Designing an antibody Fv against a PemK/MazF family toxin

The surface this antibody covers spans strands, loops and a short stretch of helix, with exposed hydrophobic side chains lying among aspartates. It belongs to a bacterial PemK/MazF family toxin from a type II toxin-antitoxin system.

Target sequence: MIQPGEIYMADFGLAGPHPVIVVSREELNRGRYALVVVCTSARFAVRRKLSNCVAQCENILSLDQSQIDLVVGPIGRLDEESLRQVIKAIGYVIKSNCTPL

Starting design: VH: EVQLQESGPSLVKPSQTLSLTCSVTGDSVARQYWSWIRKFPGNKLEYMGYIGSDGDTAYHPSLKSRISITRDTSKNQYYLQLNSVTTEDTATYYCARKDLHYWGQGTSVTVSS VL: DIVLTQSPATLSVTPGDSVSLSCRASQSVDALLHWYQQKSHESPRLLIKYAIPLISGIPSRFSGSGSGTDFTLSINSVETEDFGMYFCQQVHSWPYTFGGGTKLEIK

All structures and binding effects here come from computation, not measurement. HC and LC mark the binder's heavy and light chains, each numbered sequentially. Every trial alters the running best, initially the starting design, and a substitution is kept only where stated.

What does HC R31L do in CDR-H1? It leaves predicted binding about the same. The arginine forms a salt bridge with target D64 but also lies against the like-charged target R32. Leucine gives up both and keeps the backbone hydrogen bond to target S66, so the lost attraction and the relieved repulsion may cancel.

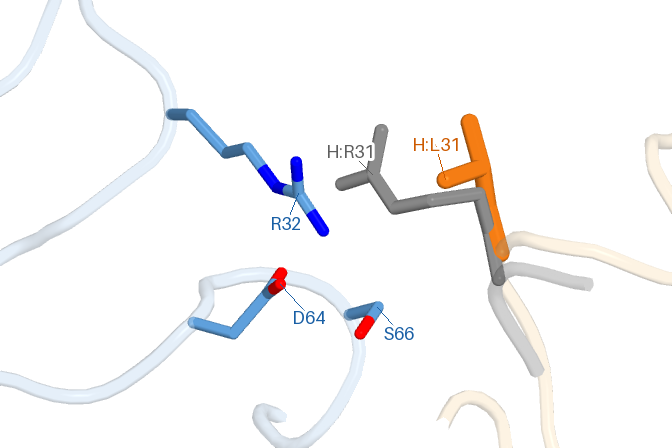
HC R31L, with the old side chain in gray, the new one in orange, and target R32, D64 and S66 in blue. Only one of the repeated predictions is pictured each time, with dashes for its possible hydrogen bonds; only those that persist from model to model count as bonds in the text.

How does LC I52S fare in CDR-L2? It scores level with the running best. Isoleucine only grazes target R47, and serine has no lasting contact. Nearby, LC Y50 gains a hydrogen bond to target D69 while LC L54 leaves target V72, possibly an even trade.

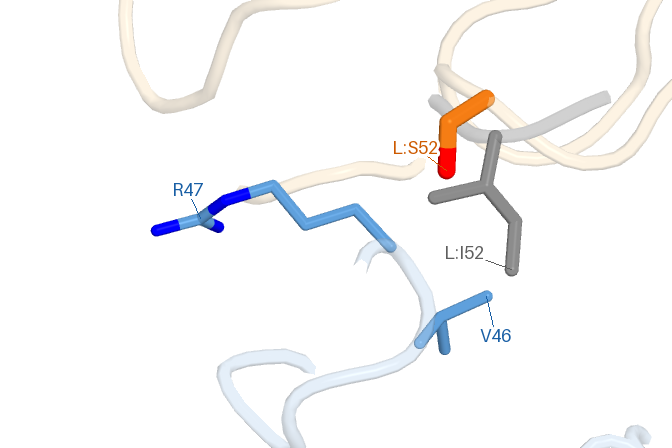
LC I52S, with target V46 and R47.

And LC Y50L, in the same loop? The modelled interaction gets much weaker. Tyrosine rests against target M9, whereas the leucine variant cannot be placed reliably on the target. Its contacts are therefore unknown, but hydrophobicity alone seems insufficient here.

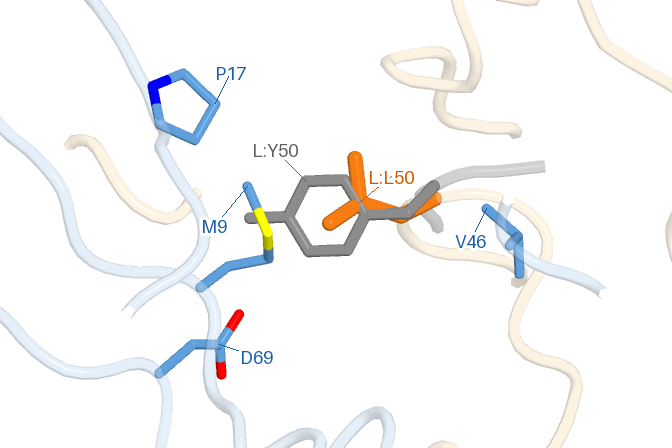
LC Y50L, with target M9, P17, V46 and D69.

What follows from HC K98S in CDR-H3? It is predicted to impair binding severely. Lysine forms a salt bridge with target D11, which a short, neutral serine cannot reproduce. The variant's position on the target becomes uncertain, suggesting that this charge pair is an anchor.

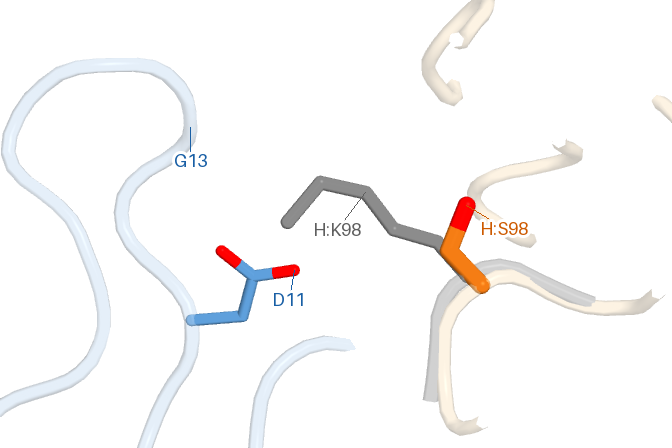
HC K98S laid onto the earlier design's pose, with target D11 and G13.

What about the framework substitution LC K49Y? This variant is expected to be a weaker binder. Lysine pairs with target D69 and lies against target V72, suiting a spot where charge adjoins hydrophobic surface. Tyrosine yields no dependable complex, plausibly because it lacks the charge.

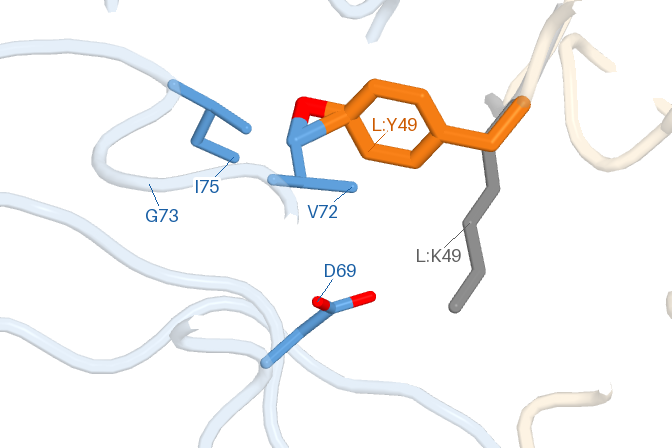
LC K49Y, with target D69, V72, G73 and I75.

How does HC K98H compare? It scores far below the running best. Histidine is shorter than lysine and mostly uncharged at neutral pH, so it probably cannot maintain the salt bridge to target D11. As with serine, no trustworthy arrangement emerges.

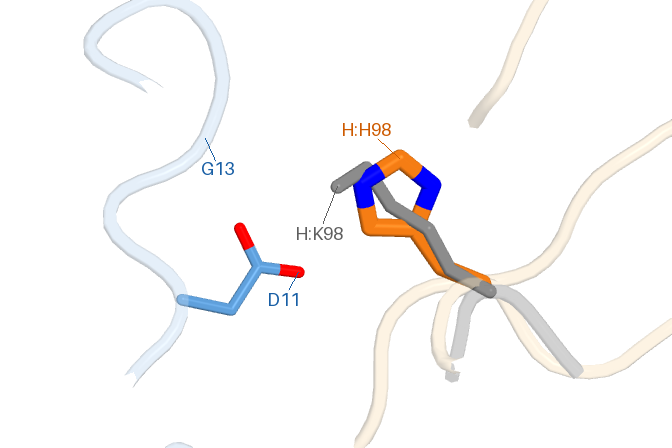
HC K98H, with target D11 and G13.

What happens with LC P53Y in CDR-L2? The modelled interaction gets stronger. Proline has no regular partner, while tyrosine reaches target V46, V72 and I75, and covering this hydrophobic patch is the likely benefit. Other shifts may contribute: LC Y50 gains a hydrogen bond to target D69, LC Y96 gains one to the backbone of target G13, and LC V91 meets target P17. Meanwhile, HC H101 loses its hydrogen bond to target D69, and LC L54 leaves target V72. The substitution is kept.

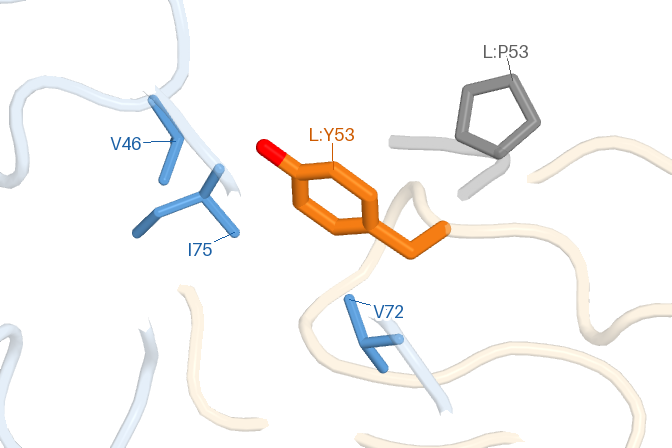
LC P53Y, with target V46, V72 and I75.

Where does HC Y33W, in CDR-H1, lead? It is predicted to improve binding and joins LC P53Y in the running best. The tyrosine by now only brushes target Q67, whereas tryptophan settles against both target G13 and Q67. Glycine leaves its backbone exposed, and a broader ring probably covers it better.

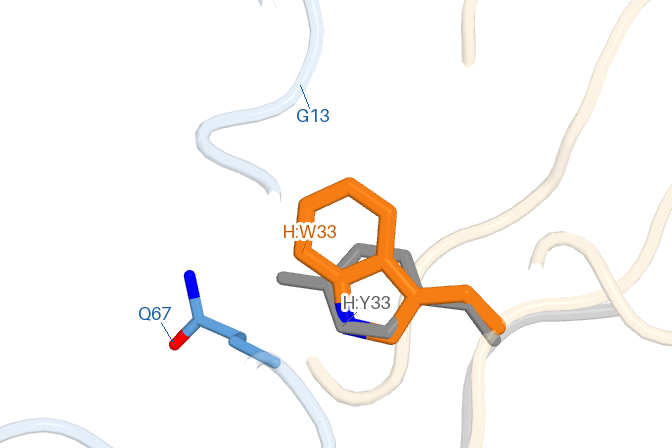
HC Y33W, with target G13 and Q67.

What is the effect of LC Y50D? The variant is expected to be a far weaker binder. Tyrosine now touches target M9 and P17 and hydrogen-bonds to target D69. With aspartate the bound arrangement is unresolved, but losing the ring and putting negative charge near that carboxylate could both hurt.

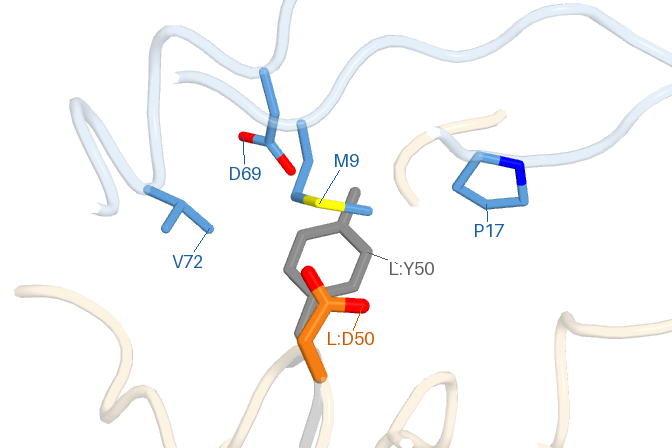
LC Y50D laid onto the earlier design's pose, with target M9, P17, D69 and V72.

How about LC Y53R? Predicted binding is essentially unchanged, and tyrosine stays. Both residues lie against target V72 and I75, arginine presumably using its hydrocarbon stem. Reaching the patch, which proline does not do, seems to matter more than being aromatic.

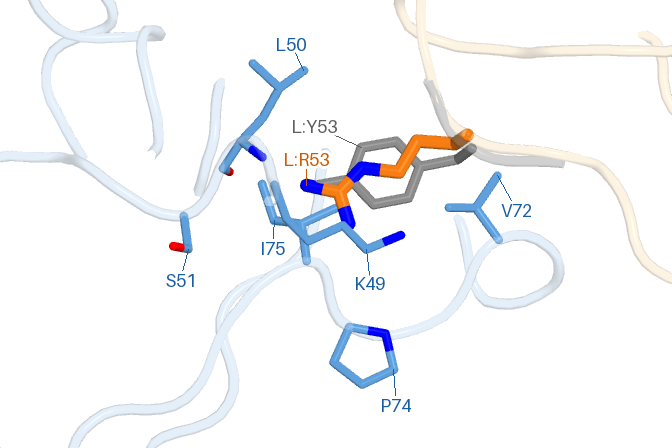
LC Y53R, with target residues including V72, P74 and I75.

What comes of HC H101R in CDR-H3? It scores above the running best and is carried forward. Arginine touches target V71, as histidine does, and the new contacts arise elsewhere: HC D99 and LC I55 meet target V71, and LC Y50 meets target V72. No new salt bridge appears, so the gain may reflect a closer fit around this target loop.

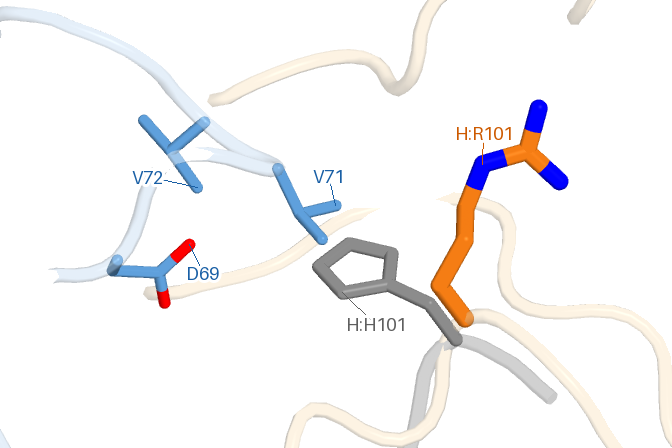
HC H101R, with target D69, V71 and V72.

How does the complex respond to LC V91G in CDR-L3? The modelled interaction gets weaker. Valine at this stage only skims target P17, as does glycine, but LC Y50 loses its contact with that proline. The valine may serve mainly to hold the tyrosine in place.

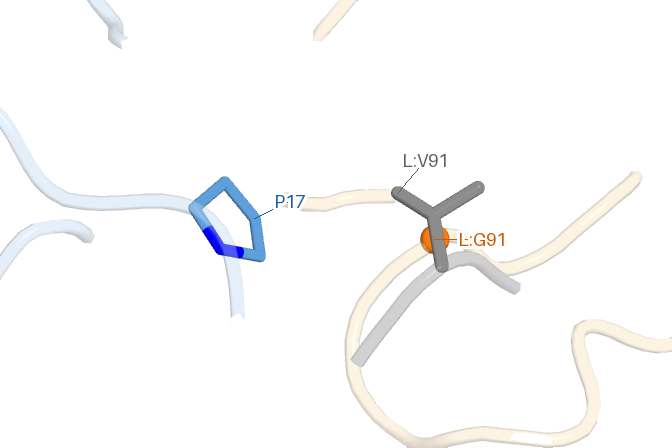
LC V91G, with target P17.

And next door, LC H92K? It scores about the same as the running best. Neither histidine nor lysine engages the target consistently, so the added charge apparently has no partner.

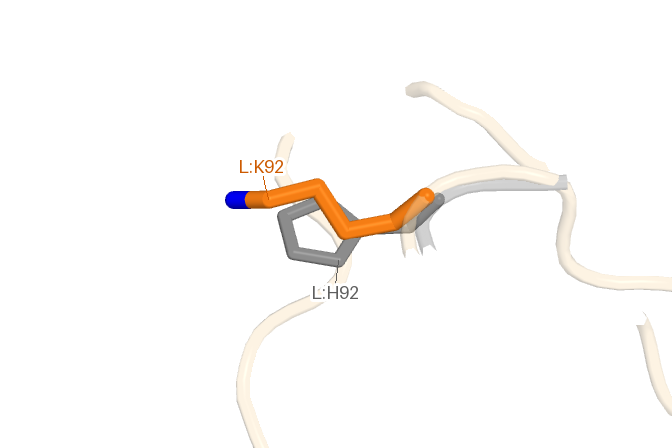
LC H92K, with no target residue close enough to be drawn.

What does LC A31G do in CDR-L1? The modelled interaction holds steady. Alanine touches target F44 in the starting design but has no persistent contact in the running best. Glycine has none either, so the methyl group looks dispensable.

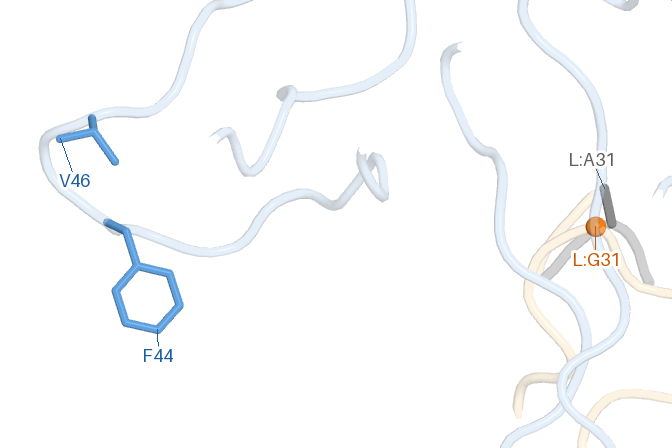
LC A31G, with target F44 and V46.

How does HC W33K turn out? It is predicted to impair binding. Lysine gives up tryptophan's contacts with target G13 and Q67 and lies against target D11, forming a salt bridge and a hydrogen bond to its backbone. HC K98 already pairs with that aspartate, and charged groups pay to shed water, which may explain why the new bonds do not make up for the ring.

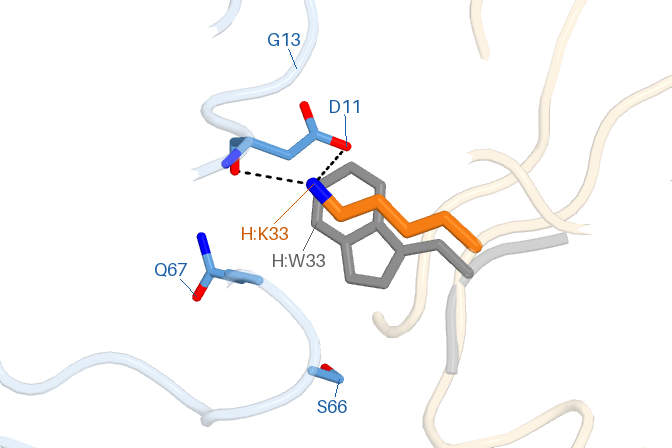
HC W33K, with target D11, G13, S66 and Q67.

What of its neighbor, HC Q32G? The variant scores far below the running best. Glutamine has only a glancing contact with target S66, while glycine makes a backbone hydrogen bond to it. HC W33 gains contact with target D11, and HC D99 loses target V71. These shifts do not explain so large a drop, though glycine might loosen CDR-H1.

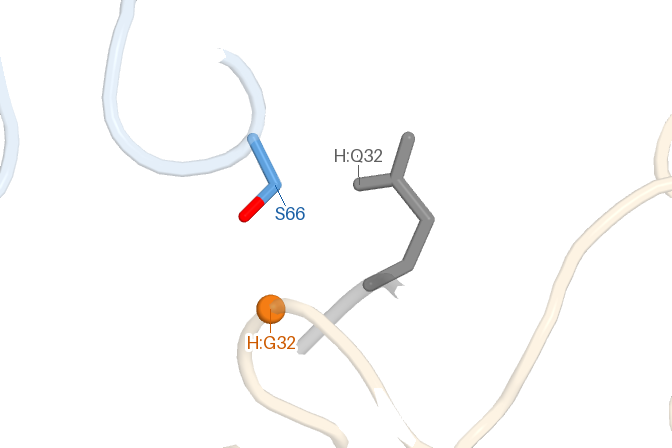
HC Q32G, with target S66.

What happens with LC L32P in CDR-L1? The variant is expected to bind about as well as the running best. Proline sits against target P17 just as leucine does, suggesting that either nonpolar shape serves.

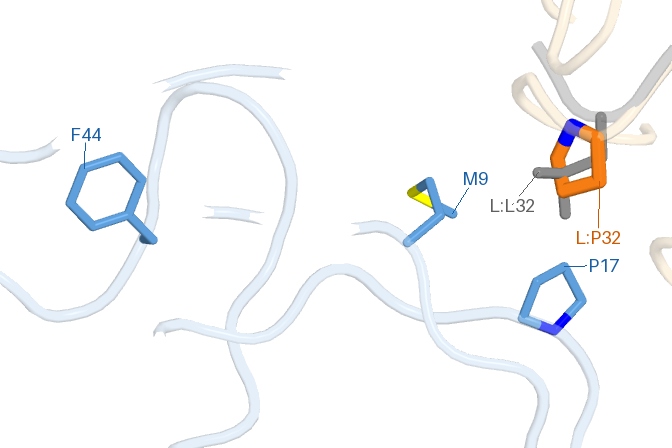
LC L32P, with target M9, P17 and F44.

The overall best design carries LC P53Y, HC Y33W and HC H101R, and it is expected to be a much stronger binder than the start.

Final design: VH: EVQLQESGPSLVKPSQTLSLTCSVTGDSVARQWWSWIRKFPGNKLEYMGYIGSDGDTAYHPSLKSRISITRDTSKNQYYLQLNSVTTEDTATYYCARKDLRYWGQGTSVTVSS VL: DIVLTQSPATLSVTPGDSVSLSCRASQSVDALLHWYQQKSHESPRLLIKYAIYLISGIPSRFSGSGSGTDFTLSINSVETEDFGMYFCQQVHSWPYTFGGGTKLEIK

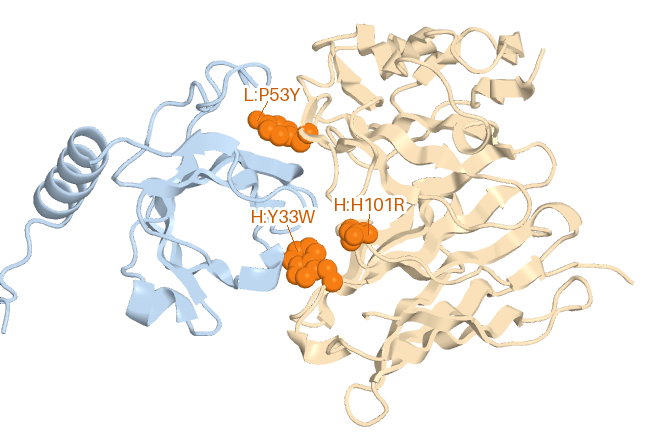
The final complex, with the target in pale blue, the binder in pale orange, and the side chains from LC P53Y, HC Y33W and HC H101R as orange spheres.

So what does this target want from a binder? The predictions favor lysines opposite its aspartates, HC K98 for target D11 and LC K49 for target D69. They also favor tyrosine at LC 50, which combines contact with target M9, P17 and V72 with a hydrogen bond to target D69. Around these, they favor a broad ring at HC 33 over target G13 and Q67, a side chain at LC 53 long enough to reach target V72 and I75, and arginine at HC 101 beside target V71. HC Y50, HC A58 and LC W94 surround target L14, although no trial tests them.

The substitutions tried at HC 31 and at LC 31, 32, 52 and 92 make little predicted difference. The predictions argue against replacing either anchoring lysine, giving up the rings at LC 50 or HC 33, even for a new salt bridge, and placing glycine at HC 32 or LC 91, where side chains that scarcely meet the target may still support those that do.